# A minibinder against a PRELI/MSF1 domain

A tryptophan, with its broad indole ring, sits on a strand of the target, a PRELI/MSF1 domain-containing protein from jawed vertebrates. Around it, strands, loops and helices form a site rich in nonpolar side chains, with polar groups among them.

Target sequence: MKIWASEHIFNHPWETVTKAAMQKYPNPMNPGVFGVDVLDRKVDPDGRLHSTRLLSTEWGLPAIAKSIIGVTRTCTYVQEHSVVDPNQRTFELQSTNISFTNLVSVDEKLTYKPHPQDPEKTVLTQEALISVKGVSLSNYLEGLMANTISVNASKGREAMEWVIRRLNTEIEELAATARGSMRVPMAAAAADQ

Starting binder: MSKKEKDLMVLLIIVFFMQNSSFFGGDFFGAFSTSKEIKKIIRKFFKKSGLDEELLEKLIKAF

Backbone model:
């Protein structure tokens, strides 16, 4: 079992980053995500928004790799639970794989908060618990996973920056349409949560 | 399935997860790396595990 942790600062306000995180998929950095389903969404008595989503992912493995894994389909699923607290201005996201759990488990927690010294910035804290089970090289494989996550952390940042740019472009296009007296299309770019 | 073969199976599952890193809930990955980087991981694993080099070359060709 390995723990990976990271902190990152976005140069964007919390509301912007939180909206981008909710509308992250699809994006070109995560081409394997082909479905996002909202399974449940509720507001609790304290005004916090709870959401449960299912992310459907697929990547085309070569036939030899599928044979070794013992699958005909390379579709995997991630369960995600999130809580937006608008009063505390916190966004927490917890996710876990629900595929291959007898062999590999990754439990992740993300927390987005305003930067304590600059309200135009957002702090992301990430933690991942990585477990590989039932194999002789489990420690090596956990280490490989953690090292790969660490090396590629900037690509996740890039995905968020891309989503923020896309959302800003969509907002500007809707504003331009409204100024032009055209019928404003409903914003359907993400399954809204 | 031998211990080495099970280790390889789990490696390939991990490679798949890392390429679809939305699985890691947000900012962990964009697209996992080029096929070159995947091949590098597989080669390093075969060197550590002592798996058959013929199988290595078949896998490398497929990625």

The binder has 63 residues and three helices, the first of which runs along the site. All structures and binding effects here are model predictions, not experimental findings. Each candidate is built from the working design, the best so far, and compared with it.

## Leucine 12 to glutamate, glutamate 37 to proline

The predicted interaction between the target and this variant suffers badly. No reliable bound arrangement emerges, and both swaps are dropped. Binder Leu12 had rested against target Ala65, Ile68 and Ile69, while Glu37 only grazed target Lys155. A charge facing that greasy patch is probably costly, but proline could also disrupt the second helix.

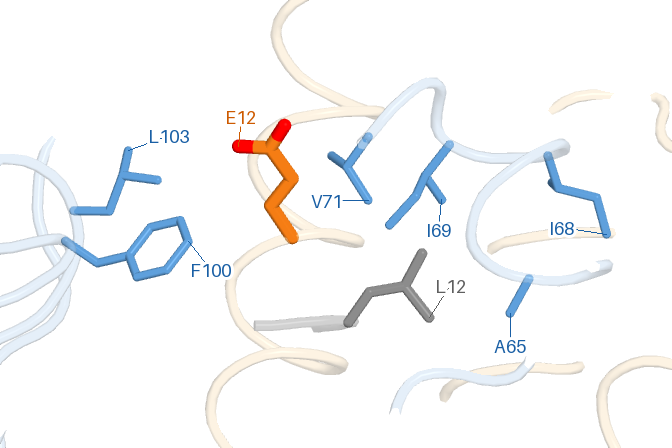
Leucine 12 to glutamate near target Ala65, Ile68 and Ile69, with the old side chain gray, the new one orange and target residues blue. Throughout, dashed lines are the polar contacts of just the one model drawn; the text counts only contacts that most of the models share.

## Phenylalanine 24 to leucine, leucine 59 to glutamine

In silico, affinity falls far below that of the working design. Again the model cannot place the binder with confidence, and the pair is discarded. Binder Phe24 had touched target Val106, Met145 and Ile149, and Leu59 had covered target Ile64 and Ile68. Both swaps remove nonpolar surface, so this candidate alone cannot assign the loss.

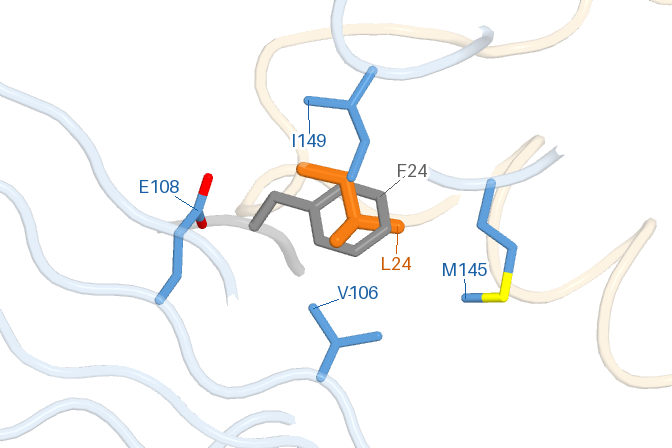
Phenylalanine 24 to leucine near target Val106, Met145 and Ile149.

## Methionine 9 to lysine, phenylalanine 29 to tyrosine

This binder is a comparable hit in the model, so the working design stays. Binder Met9 lies against target Ile68 and Ile69. Lysine keeps Ile69, hydrogen-bonds to its backbone and reaches target Leu103, its long stem plausibly standing in for methionine. Binder Tyr29 meets target Ile149, where phenylalanine had only fleeting contacts nearby.

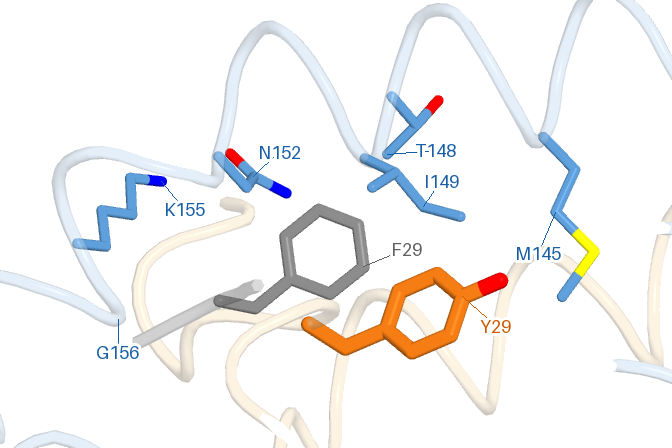
Phenylalanine 29 to tyrosine near target Ile149, Asn152 and Lys155.

## Phenylalanine 17 to tyrosine, phenylalanine 24 to leucine

With these swaps, binding is expected to stay level, and neither is kept. Binder Phe17 touches target Thr76, Asn97, Phe100 and Val104; tyrosine retains only Asn97 but hydrogen-bonds to the backbone of target Ser99. Leu24 just brushes target Val78 and Val106. Its tolerance here points to glutamine 59 as the likelier cause of the earlier collapse.

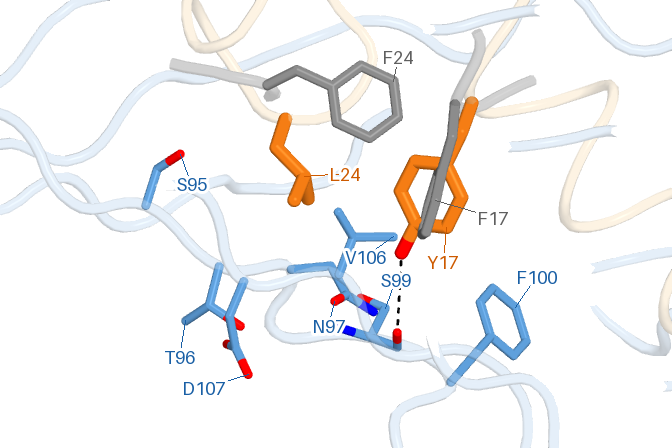
Phenylalanine 17 to tyrosine and phenylalanine 24 to leucine near target Asn97, Ser99, Phe100 and Val106.

## Phenylalanine 16 to alanine, phenylalanine 63 to tyrosine

The modelled interaction benefits, and this candidate becomes the working design. Binder Phe16 had spread across target Glu58, Trp59, Leu61, Thr74 and Thr76; alanine touches just Trp59 and Leu61. Binder Tyr63 keeps target Pro62 and Ala65 but lets go of Leu61.

Elsewhere, binder Phe17 now reaches target Trp59, and Ser33 hydrogen-bonds to target Asn152. Removing a bulky ring may let the helix settle against the tryptophan, although the two swaps cannot be credited separately.

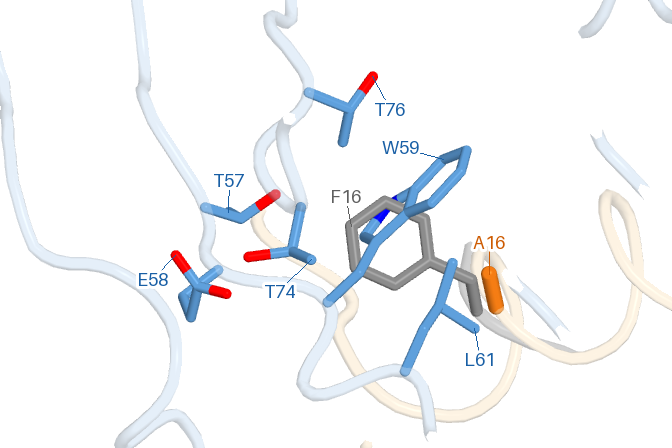
Phenylalanine 16 to alanine near target Trp59, Leu61 and Thr76.

## Phenylalanine 24 to methionine, alanine 31 to serine

Computed affinity is on par with the working design, which stands. Binder Phe24 now has no lasting target contact, and methionine finds target Val106. Binder Ala31 touches target Lys155, whereas serine only skims target Met29, Asn30 and Pro31. The small gain and loss may cancel.

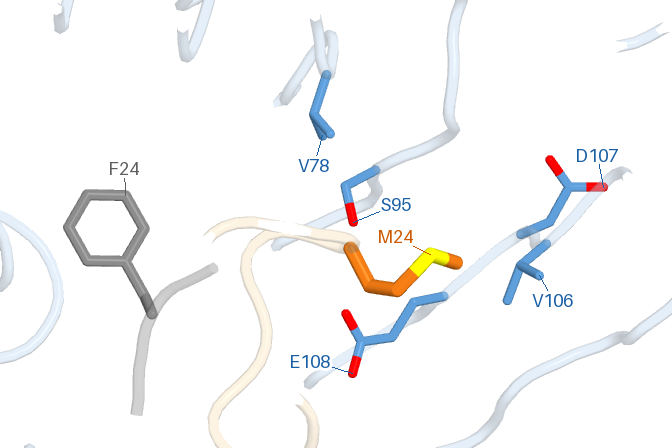
Phenylalanine 24 to methionine near target Val106, with the old binder overlaid on the new pose.

## Methionine 9 to lysine, glycine 30 to proline

The result is a predicted hit of similar strength, and the swaps are set aside. Binder Lys9 again hydrogen-bonds to the backbone of target Ile69 and gives up Ile68. Binder Pro30 rests against target Asn152 and Lys155, where glycine made little contact. Hydrogen bonds from binder Ser33 to target Asn152 and from Asn20 to the target Glu58 backbone disappear, perhaps offsetting the gains.

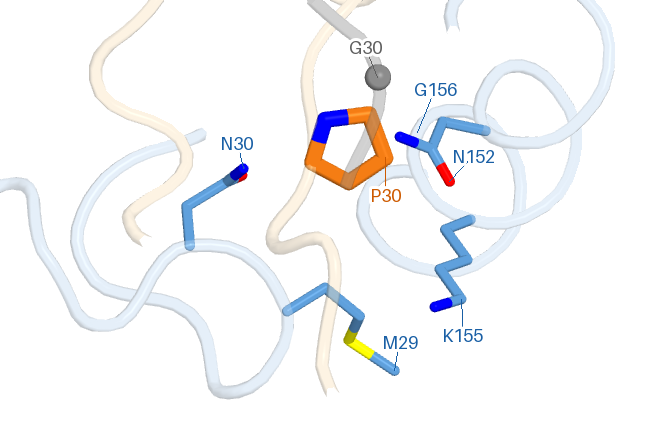
Glycine 30 to proline near target Asn30, Asn152 and Lys155.

## Valine 10 to asparagine, lysine 44 to alanine

Binding is expected to decrease with this pair, which is dropped. Binder Val10 nestles among target Leu103, Val135 and Leu141, but asparagine keeps only Leu103. The binder shifts, its Lys6 leaves target Val135, and its Asp7 loses hydrogen bonds to target Ser136. Since Lys44 merely grazed target Tyr140, a polar amide in a nonpolar recess is the more probable cause.

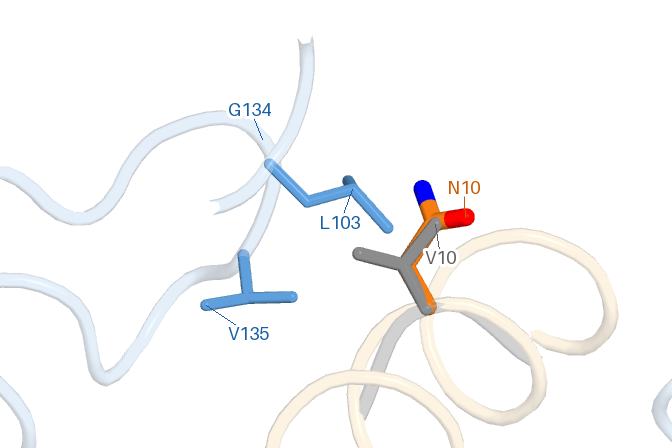
Valine 10 to asparagine near target Leu103 and Val135, with the old binder overlaid on the new pose.

## Phenylalanine 24 to leucine, phenylalanine 32 to alanine

The predicted interaction is essentially unaffected, and the working design is retained. Binder Leu24 hardly reaches target Val106 and Glu108. Ala32 gives up the ring's contacts with target Met29, Asn30 and Pro31 but preserves a backbone hydrogen bond to target Lys155. Neither ring seems essential.

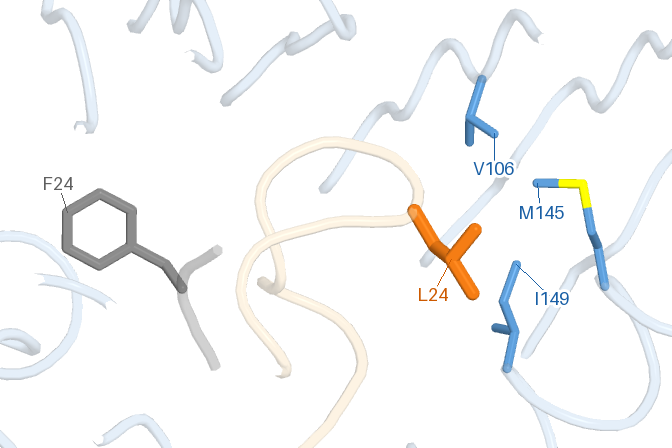
Phenylalanine 24 to leucine near target Val106, Met145 and Ile149, with the old binder overlaid on the new pose.

## Serine 22 to glutamine, phenylalanine 32 to tyrosine

In silico, affinity matches the working design, so neither swap advances. Binder Gln22 extends beyond the serine's reach, hydrogen-bonding to target Tyr25 and Asn30 and touching Val33 and Thr57. Binder Tyr32 keeps only target Met29. The new bonds may do little more than repay the cost of displacing water, or losses at position 32 may mask them.

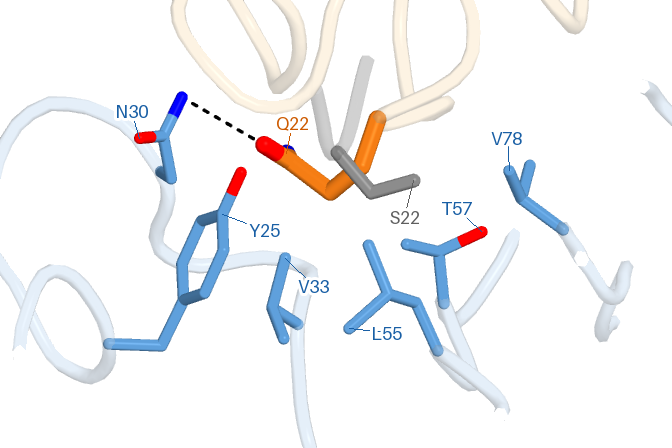
Serine 22 to glutamine near target Tyr25, Asn30, Val33 and Thr57.

## Asparagine 20 to tyrosine, phenylalanine 32 to serine

This binder is a stronger predicted hit and takes over as the working design. Binder Asn20 had touched target Trp59 and hydrogen-bonded to the Glu58 backbone. Tyrosine lies along target Glu58, Trp59 and Gly60 and bonds to the Gly60 backbone, offering both a broad face and a polar tip.

Binder Ser32 trades the ring's contacts for a main-chain hydrogen bond with target Met29. Binder Ala31 forms another with target Asn152, and Met18 gains target Leu144. Earlier swaps at position 32 brought no gain, which hints at Tyr20, though a closer-fitting loop may also contribute.

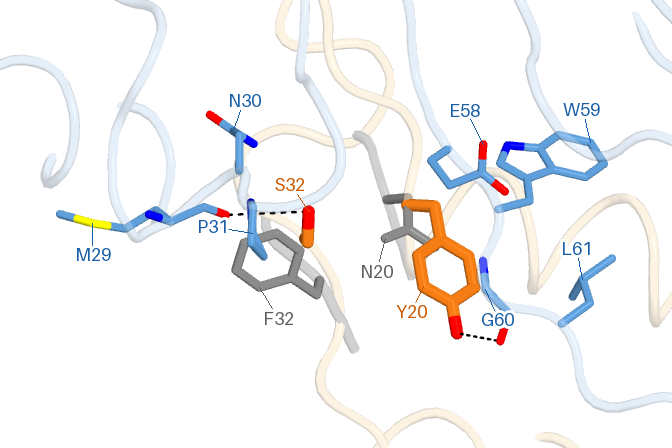
Asparagine 20 to tyrosine and phenylalanine 32 to serine near target Met29, Glu58, Trp59 and Gly60.

## Phenylalanine 17 to methionine, phenylalanine 23 to leucine

Predicted binding holds level, and the working design is unchanged. Binder Met17 keeps target Trp59 and Asn97 while exchanging Phe100 for Val104. Binder Leu23 keeps target Val78 and Ser95 and adds Thr96, Asn97 and Val106. Both positions appear to accept nonpolar bulk without requiring a ring.

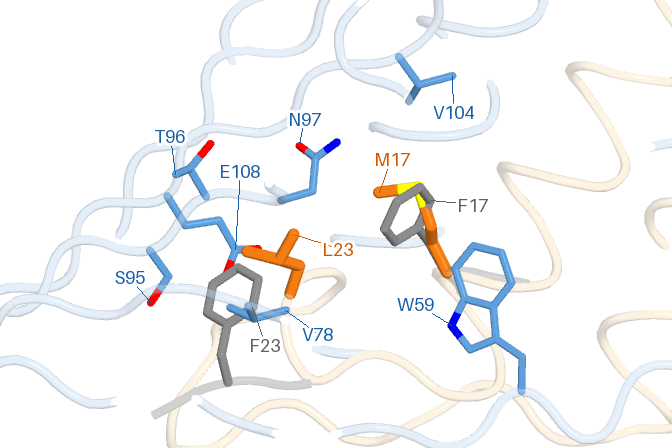
Phenylalanine 17 to methionine and phenylalanine 23 to leucine near target Trp59, Val78 and Asn97, with the old binder overlaid on the new pose.

## Lysine 6 to arginine, phenylalanine 23 to leucine

The modelled interaction neither benefits nor suffers, and the pair is left behind. Like lysine, binder Arg6 hydrogen-bonds to the backbone of target Gly134 and touches Val135, so either long, basic side chain seems to serve. Binder Leu23 again broadens its contacts, this time to target Asn97 and Glu108, without evident reward.

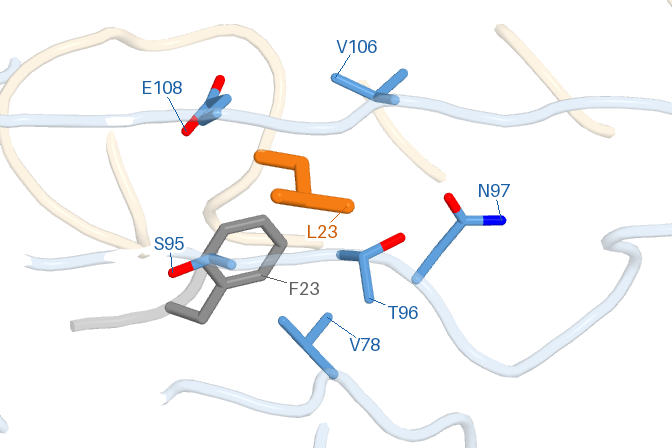
Phenylalanine 23 to leucine near target Val78, Ser95 and Asn97, with the old binder overlaid on the new pose.

## Tyrosine 20 to alanine, serine 21 to leucine

Computed affinity declines relative to the working design, and both swaps are rejected. Binder Ala20 still touches target Trp59 but loses Glu58 and Gly60, including the backbone bond. Binder Leu21 reaches target Thr57 and Val78 at the price of the serine's hydrogen bond to Trp59. Both swaps weaken the hold around the tryptophan, so either could be responsible.

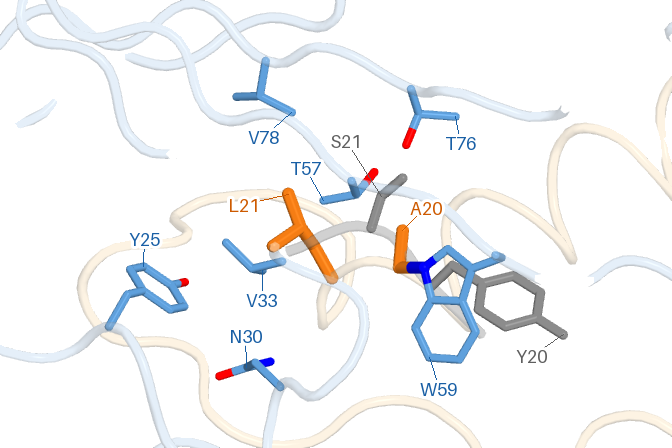
Tyrosine 20 to alanine and serine 21 to leucine near target Thr57, Trp59 and Val78.

## Alanine 16 to phenylalanine, tyrosine 20 to asparagine

The model makes this a weaker hit, and it is not adopted. Both positions revert to their starting residues. Binder Phe16 regains target Thr76, but Phe17 loses target Trp59, consistent with crowding. Binder Asn20 touches only Trp59. Because Ser32 and Tyr63 remain, the decline supports a role for Ala16, Tyr20 or both.

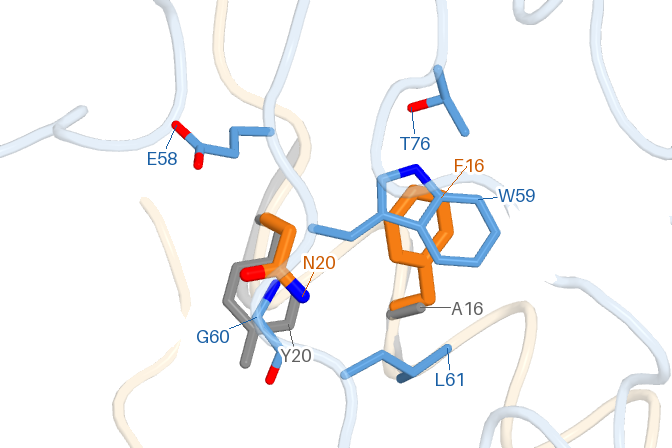
Alanine 16 to phenylalanine and tyrosine 20 to asparagine near target Trp59, Gly60 and Thr76.

## Serine 33 to threonine, tyrosine 63 to leucine

With these swaps, binding is expected to fall, so the working design stays. Binder Thr33 loses the serine's hydrogen bond to target Asn152, and Ala31 loses its main-chain bond there too. Binder Leu63 keeps target Pro62 but not Ala65. The added methyl may unsettle the loop, or leucine may cover too little of the target.

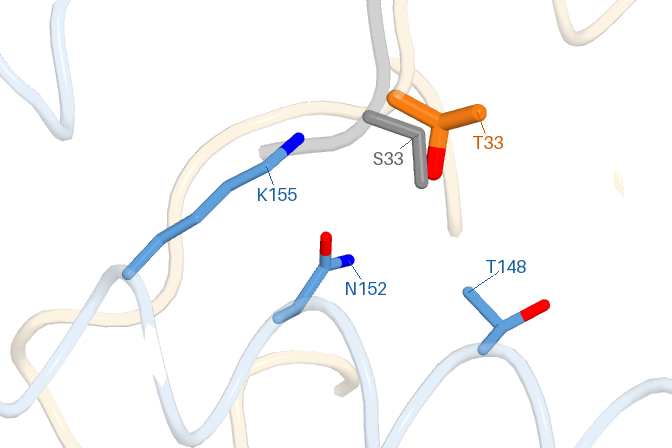
Serine 33 to threonine near target Thr148, Asn152 and Lys155.

## The resulting design

The best design overall carries phenylalanine 16 to alanine, asparagine 20 to tyrosine, phenylalanine 32 to serine and phenylalanine 63 to tyrosine. It is predicted to bind far better than the starting binder, with a confidently modelled interface.

Final binder: MSKKEKDLMVLLIIVAFMQYSSFFGGDFFGASSTSKEIKKIIRKFFKKSGLDEELLEKLIKAY

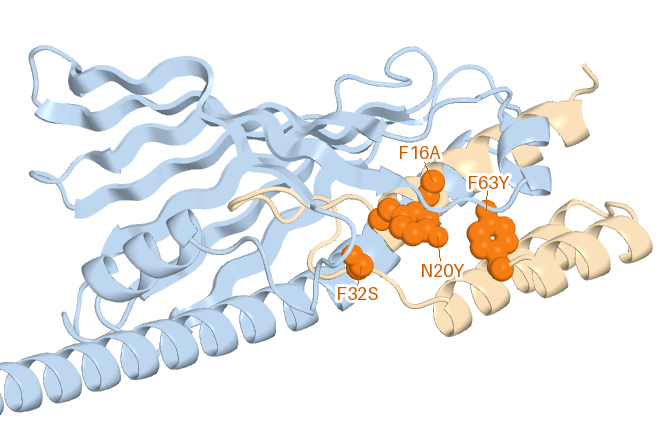
The whole final complex, with the target pale blue, the binder pale orange and side chains that differ from the start as orange spheres.

## What this target wants

The predictions favor a nonpolar face on the binder's first helix. Val10 and Ile14 meet target Leu141 and its neighbours, while Leu12 covers target Ala65, Ile68 and Ile69, with Leu59 alongside on Ile64. Near the start of that helix, a basic residue at 6 and Asp7 hydrogen-bond to the target loop from Gly134 to Leu137.

Around target Trp59, the favored binder combination is a small residue at 16, a bulky uncharged one at 17, tyrosine at 20 and serine at 21. Serines at 32 and 33 suit the binder loop facing target Met29 and Asn152, and a ring at 63 suits target Pro62 and Ala65. Binder positions 9, 23 and 24 tolerate alternatives.

Since every swap comes paired, the cautions are inferences: avoid polar or charged residues at binder positions 10, 12 and 59, proline within the second helix, and swaps that give up the hydrogen bonds around target Trp59 and Gly60. In these models, a longer list of contacts does not by itself mean stronger binding.